The starting design was a nanobody that sat against a largely hydrophobic patch on a DUF3768 domain-containing protein from Alphaproteobacteria. All structures and binding changes described here came from computation, not experiment. Residues are numbered sequentially along each chain, without an antibody numbering scheme.

Target: MLTTVPDVDRTRALNDILRRSLSGGLLMLTAGVIALGRERQQTILDAIAVYDDFTPDNDPRGEHDFGALEVAGERVFFKIDYYDRAMTGHSPDPADSSITTRMLTVMLAGEY

Starting nanobody: EVQLVESGGGLVQAGGSLRLSCVASGIGASIYNMAWYRQPPGNERDWVATITVLSTGYADSVKGRFTVSRDNAKNTLYLQMNSLEPEDTATYYCWDFNRQIWGQGTLVTVSS

Folding the sequences together gives this model.
């Protein structure tokens, strides 16, 4: 395997697992999403789990690390960030789960 | 205005157990995505455990010995630490990802 080319397929697979099952990383809800209450929070998380509107315009690197949707009466964004294990900087290799802390953040559009 | 206060640290013999608490206090102090980190003497802060809305995750070095949990009614995060080893000696911090704040830390010393 060539080590100089990012492994987008593996990064995307790890991101999809986190988005769909909330496994393999951390989940952060912003203050606006928290304020909606648990029922609407769950509705939002369920919608994010099945989200599939990734296009070349909104997902140019093919990583599935960002999306936007209308759900629970809100416009919601989600994003996945890749941190090193100490949470001090970017992961050296997002495709390597052993050295990456993956964080899914869910926010209202007005919070961005 | 929300503050995190850890407690429950102390001196314990190897093989022993401790339960750490992290209380979130202040207006709107509900907790959701929380983590425990630790800083061994003279070393960088390391991830220990995370609890999300739906899941938990652990560093390999503590898996099977430590359990993270949350009591939403008390706005309290817990870390149950069993089978403690001298290498677990560290200051333990809780982290609130939503508010991006740390607690003050609680010292755990494990003697052989």
């Amino acid at each position: 395997m060539l080590t100089t080319v990012p492994d987008v397929d593996r990064t995307r697979a790890l991101n999809d697992i986190l988005r769909r099952s909330l496994s393999g990383g951390l989940l952060m809800l912003t203050a606006g999403v928290i304020a909606l209450g648990r029922e609407r929070q769950q509705t939002i998380l369920d919608a994010i789990a099945v989200y599939d509107d990734f296009t070349p315009d909104n997902d140019p690197r093919g990583e599935h690390d960002f999306g936007a949707l209308e759900v629970a009466g809100e416009r919601v964004f989600f994003k996945i960030d890749y941190y090193d294990r100490a949470m001090t900087g970017h992961s050296p290799d997002p495709a390597d789960s052993s050295i990456t802390t993956r964080m899914l953040t869910v926010m209202l559009a007005g919070e961005y | 205005e929300v503050q995190l206060v850890e407690s429950g640290g102390g001196l314990v013999q190897a093989g022993g157990s401790l339960r750490l608490s992290c209380v979130a206090s202040g207006i709107g102090a509900s907790i959701y995505n929380m983590a425990w980190y630790r800083q061994p003497p003279g070393n960088e802060r390391d991830w220990v455990a995370t609890i999300t809305v739906l899941s938990t995750g652990y560093a390999d070095s503590v898996k099977g010995r430590f359990t993270v949990s949350r009591d939403n009614a008390k706005n309290t995060l817990y870390l149950q630490m069993n089978s403690l080893e001298p290498e677990d000696t560290a200051t333990y911090y809780c982290w609130d990802f939503n508010r991006q704040i740390w607690g003050q830390g609680t010292l755990v010393t494990v003697s052989s």

The nanobody's CDR2 lay along a target strand, with T50 against L26 and T52 against L27. In CDR1, N33 met M28 of the same strand, and Y32 rested on the target's helical I34. Framework Y37 touched M87 in a target loop, while F97 of CDR3 nestled among the target's M28, M87 and M103.

The first variant, R99K, changed a CDR3 arginine that had no lasting contact with the target. It ranked about level with the start, which remained the incumbent, the best design so far. The lysine also stayed clear, and although the binder's Y37 gained a hydrogen bond to the backbone of target A86, this brought no evident benefit.

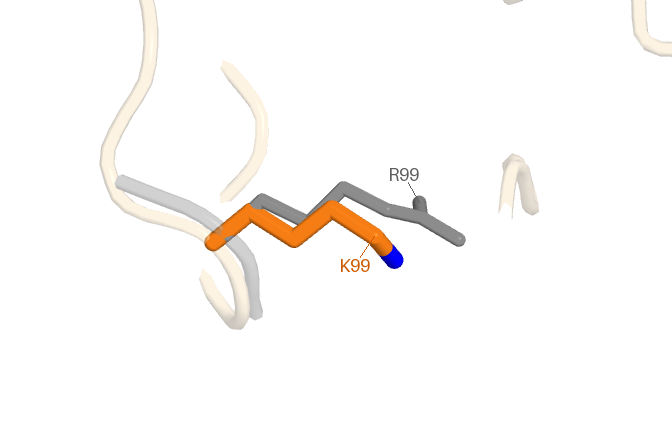
R99K, with the old side chain in gray and the new in orange; target residues, blue in these close-ups, are too distant to appear. In every panel, a dashed line is a polar contact in that particular model; the discussion ignores those that don't recur across predictions.

N33A+S55R+F97Y altered all three CDRs. N33 had touched the target's M28, F97 its methionine cluster, and S55 nothing consistently. Predicted binding was weaker. The variant could not be placed reliably on the target, and no single substitution could be blamed.

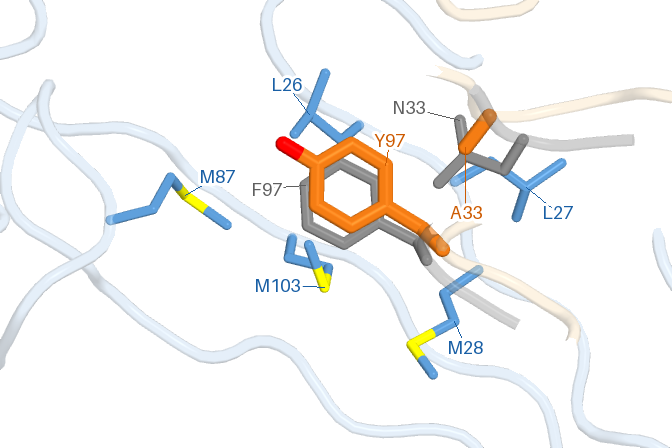
F97Y and N33A, with target L26, L27, M28, M87 and M103.

I31V shortened a CDR1 side chain that made no regular contact. Predicted binding was essentially unchanged, and the start was retained. The variant's pose was uncertain, but a methyl group outside the interface plausibly mattered little.

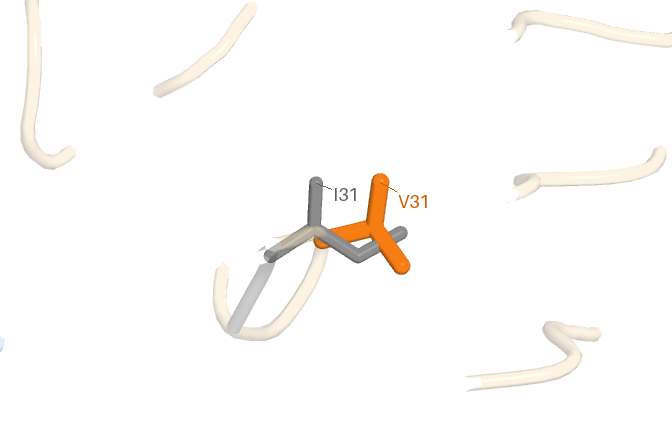
I31V, with no target residue near enough to be drawn.

T52S took a methyl group from the CDR2 threonine lying against target L27. The variant performed much like the incumbent in silico and was not adopted. Serine preserves the hydroxyl and small size, which may have sufficed, though the pose was too doubtful to tell.

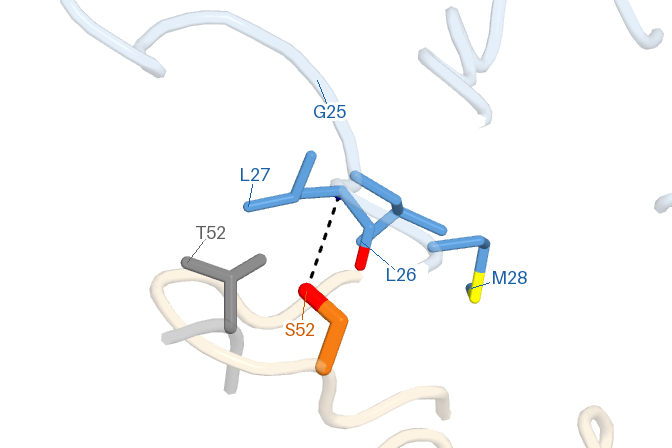
T52S beside target G25, L26, L27 and M28.

S55Y put an aromatic ring in place of the CDR2 serine that had no stable partner. This was a poorer predicted binder. No dependable pose emerged, so poor accommodation of the bulky ring was only a possible explanation.

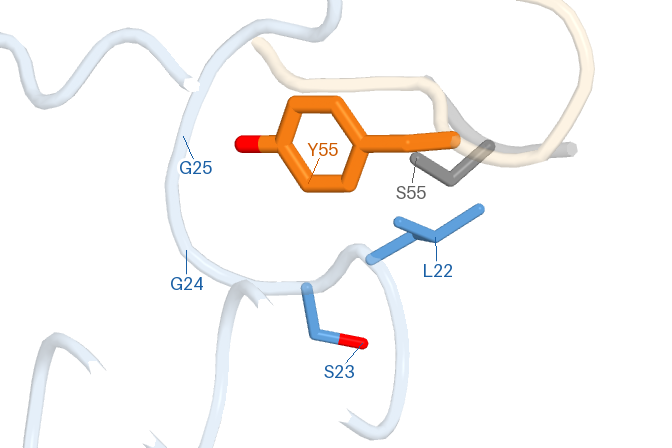
S55Y, overlaid on the earlier design's pose, with target L22, S23, G24 and G25.

Next came S55N+F97W+R99K. Of the old residues, only F97 had held steady contacts, with the target's M28, M87 and M103. The variant ranked far higher and became the incumbent. W97 kept the methionine contacts and also reached target Y83. N55 hydrogen-bonded to the backbone of target G25 and L27 and leaned on L26, while K99 remained free. Since R99K alone had been neutral, the larger ring and the new amide were the likely contributors, though this variant could not separate them.

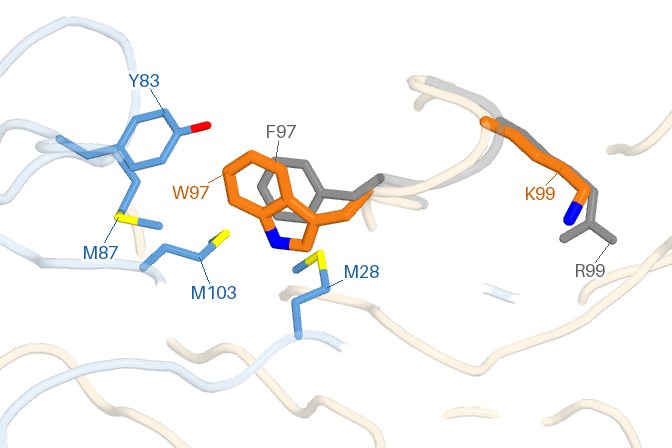
F97W and R99K, with target M28, Y83, M87 and M103.

W97F restored phenylalanine where tryptophan had spanned the target's methionines and Y83. It underperformed the incumbent in silico. F97 still met the methionines but no longer reached Y83, and the binder's N55 lost touch with target L26. This reversion isolated a contribution from tryptophan, probably because its larger ring filled the hydrophobic site more completely.

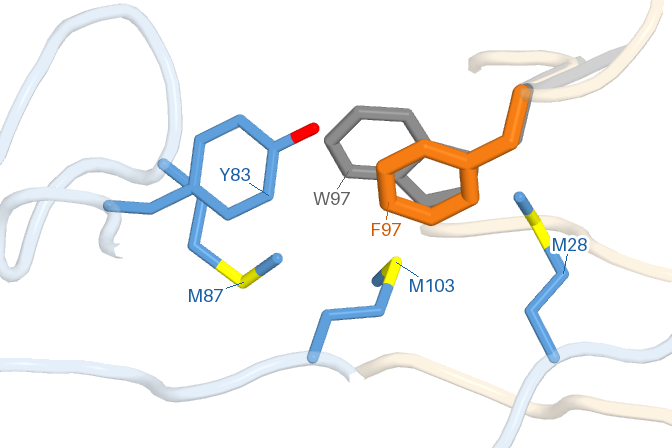
W97F among target M28, Y83, M87 and M103.

G57N added a side chain to a CDR2 glycine that only grazed target L26. The variant was expected to be a much weaker binder. N57 did press against L26, but the binder's L54 lost its contact with target L29, suggesting that the addition disturbed the seating of CDR2.

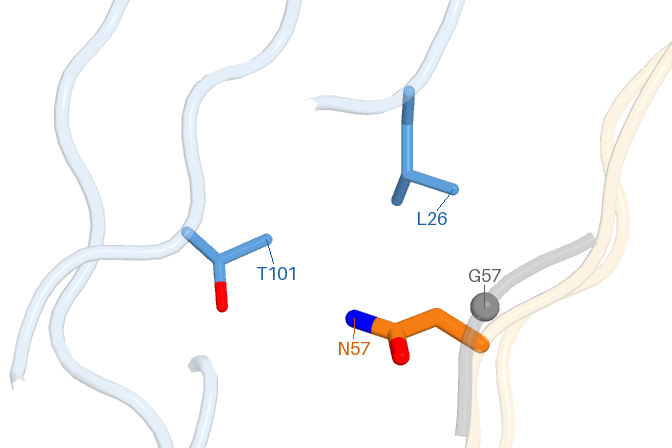
G57N near target L26 and T101.

G57D placed a carboxylate at the same glycine, on the edge of target L26. It ranked far lower than the incumbent. D57 contacted the leucine, while the binder's N55 lost its hydrogen bond to the backbone of target L27. Here too, new contact appeared to come at the expense of the fit nearby.

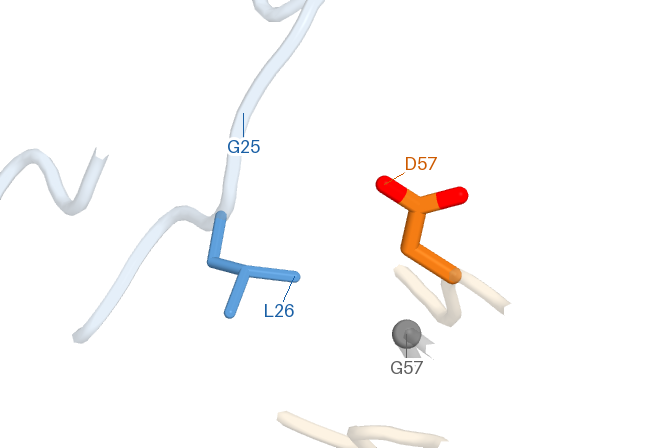
G57D near target G25 and L26.

T50R replaced the short CDR2 threonine resting on target L26. Predicted binding was much weaker, and the complex could not be modelled with confidence. A long, charged side chain was presumably hard to house against this nonpolar surface.

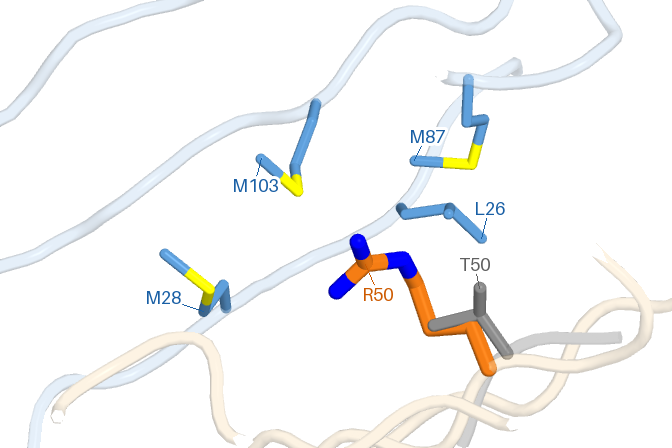
T50R with target L26, M28, M87 and M103.

T52D changed a threonine that, in the incumbent, hydrogen-bonded to the backbone of target L27 and lay against L27 and M28. The variant was a far poorer predicted binder. D52 only brushed L27, and the pose shifted: the binder's W47 left target A86, and N55 lost its G25 hydrogen bond and L26 contact. Unlike threonine or serine, aspartate has no hydroxyl to donate a hydrogen bond, and its charge was probably costly to bury.

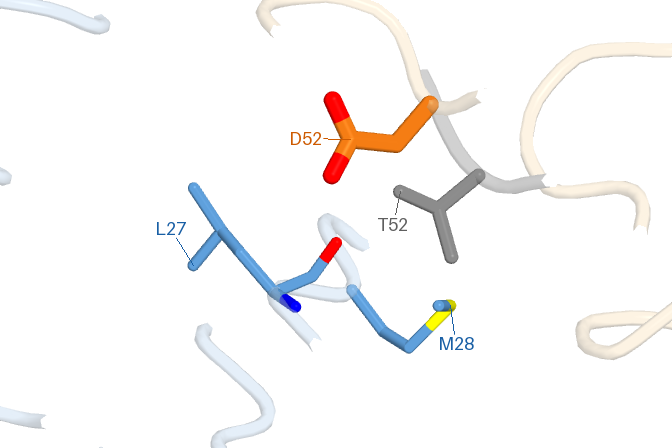
T52D beside target L27 and M28.

G57A added just a methyl group to the glycine skimming target L26. The variant ranked lower. A57 made contact with L26, with no evident loss elsewhere. Since alanine, asparagine and aspartate all cost something, the position probably needed glycine's minimal size or its backbone freedom.

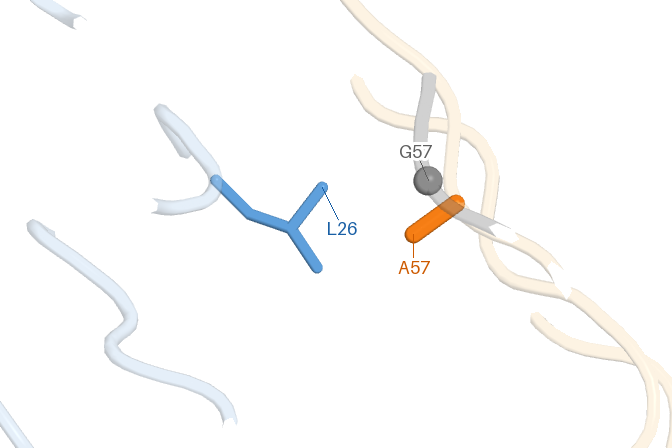
G57A next to target L26.

L54T exchanged the CDR2 leucine lying across target L27 and L29 for a smaller, more polar residue. It was expected to be a weaker binder. T54 touched both leucines and even added a hydrogen bond to the L27 backbone, but this apparently did not make up for the smaller hydrophobic surface.

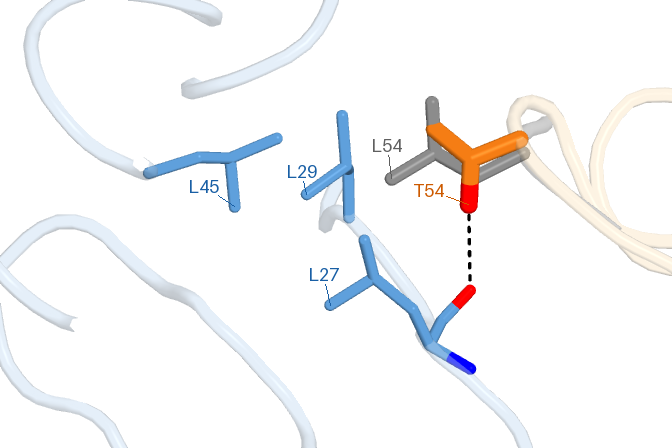
L54T with target L27, L29 and L45.

N33D converted a CDR1 amide into an acid. In the incumbent, N33 lay against target M28 and hydrogen-bonded to the backbone of L29. The variant underperformed by a wide margin in silico. D33 kept the M28 contact but not the hydrogen bond, and the binder's N55 and W97 lost contact with target L26 and Y83, respectively. With the shape nearly unchanged, the likely causes were the missing amide donor and a charge beside methionine.

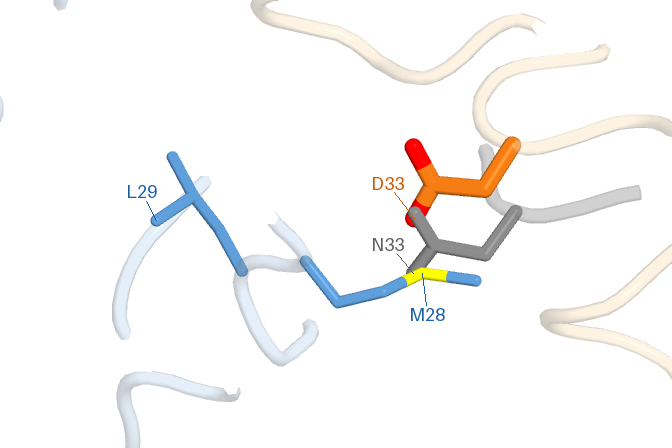
N33D beside target M28 and L29.

T56I swapped a hydroxyl for more hydrocarbon at a CDR2 position that only lightly touched target L26. Predicted binding was stronger, and the variant took over as incumbent. I56 was just as peripheral, so the contacts did not explain the gain. An effect on the conformation of CDR2 was one possibility.

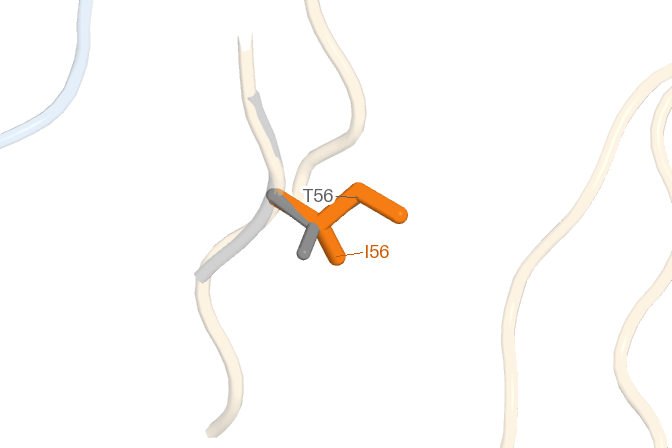
T56I, with no target residue close enough to be shown.

L54D introduced a charge where leucine had covered target L27 and L29. The variant ranked far lower. D54 formed a salt bridge with target R38 and still touched L27, but it lost L29. Taken with the threonine result, this suggested that hydrophobic coverage was worth more here than an added polar interaction.

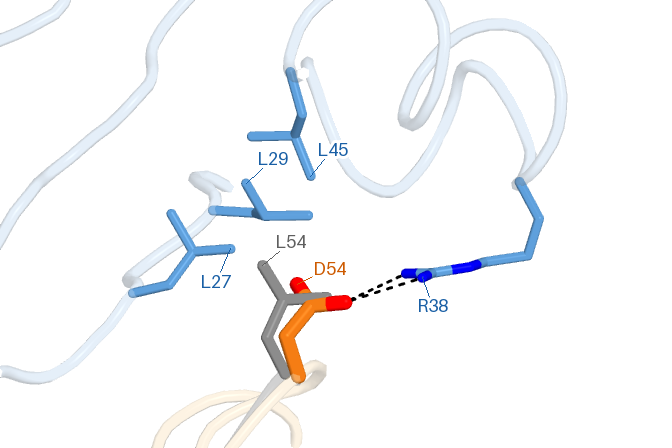
L54D with target L27, L29, R38 and L45.

N55M replaced the asparagine that hydrogen-bonded to the backbone of target G25 and L27 and lay against L26 and L27. This was a much poorer predicted binder. M55 touched target L22, L26 and L27, but both hydrogen bonds were gone. The position seemed to need a compact polar group matched to the backbone, which would also fit the earlier result with tyrosine.

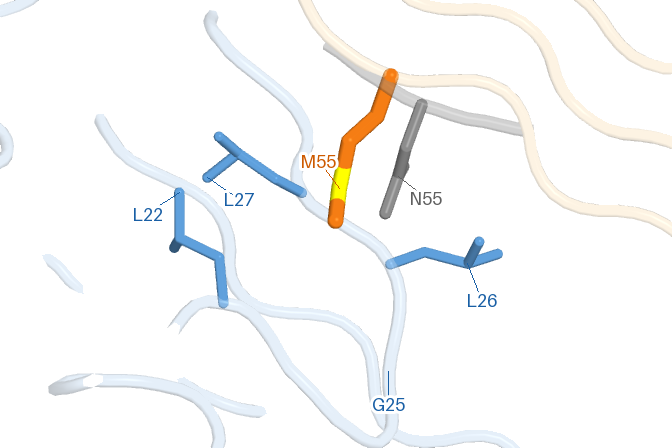
N55M with target L22, G25, L26 and L27.

N98D put an acid in CDR3, where the asparagine had made only glancing contact with target T30 and A31. It outperformed the incumbent in silico and replaced it. D98 made the same faint contacts, leaving the gain unexplained. At this edge of the interface, the charge could probably stay exposed to water.

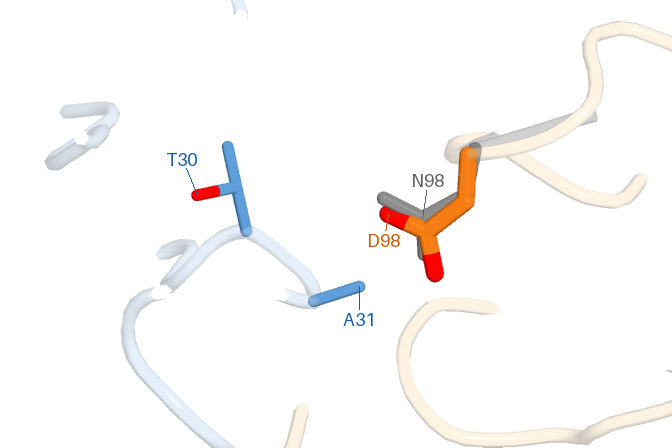
N98D near target T30 and A31.

Y32W enlarged the CDR1 ring resting on target I34. Predicted binding was about the same, so the incumbent stayed. W32 rested on the same isoleucine and found no further partner, suggesting that tyrosine already covered the available surface.

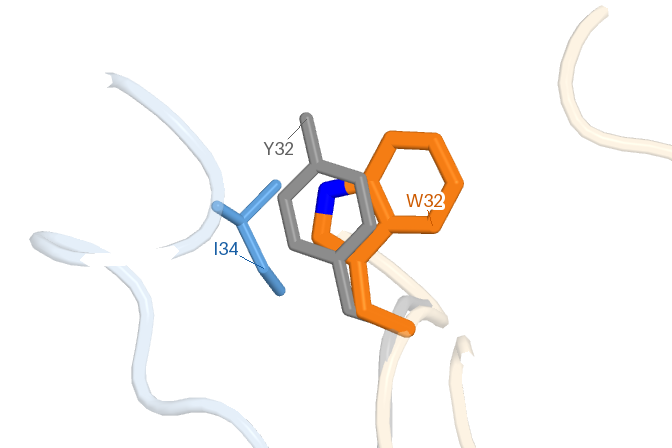
Y32W against target I34.

The best design overall was S55N+T56I+F97W+N98D+R99K. It was expected to be a far stronger binder than the start, and its interface was modelled with confidence.

Final nanobody: EVQLVESGGGLVQAGGSLRLSCVASGIGASIYNMAWYRQPPGNERDWVATITVLNIGYADSVKGRFTVSRDNAKNTLYLQMNSLEPEDTATYYCWDWDKQIWGQGTLVTVSS

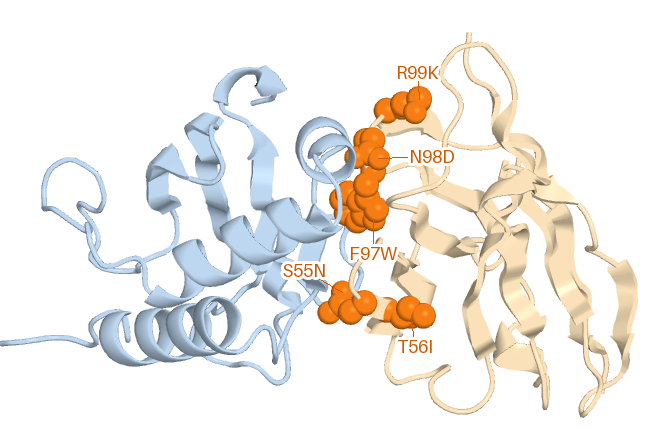
The final complex, with the target in pale blue, the nanobody in pale orange and the side chains that differ from the start as orange spheres.

Taken together, the predictions favored a binder that covered the hydrophobic side chains of the target's L26–L29 strand while hydrogen-bonding to its backbone. The binder's N33, T52 and N55 supplied those bonds with compact, neutral polar groups. Hydrophobic coverage came from W97 among target M28, Y83, M87 and M103, where it did better than phenylalanine, and from L54 across target L27 and L29. A short T50 suited the spot against target L26, and either tyrosine or tryptophan at binder position 32 served against I34. The binder's V53 also met target L29 and I34, and framework Y37 and W47 held the target's A86–M87 loop, although these three were never varied. At the margins, I56 and D98 were favored for unclear reasons, while conservative changes at binder positions 31 and 99 made little difference.

The predictions argued against aspartate at binder positions 33, 52 and 54, arginine at 50, tyrosine or methionine at 55, and every replacement tried for G57. An extra contact, hydrogen bond or salt bridge was no advantage when it displaced the hydrophobic fit or the backbone bonds already in place.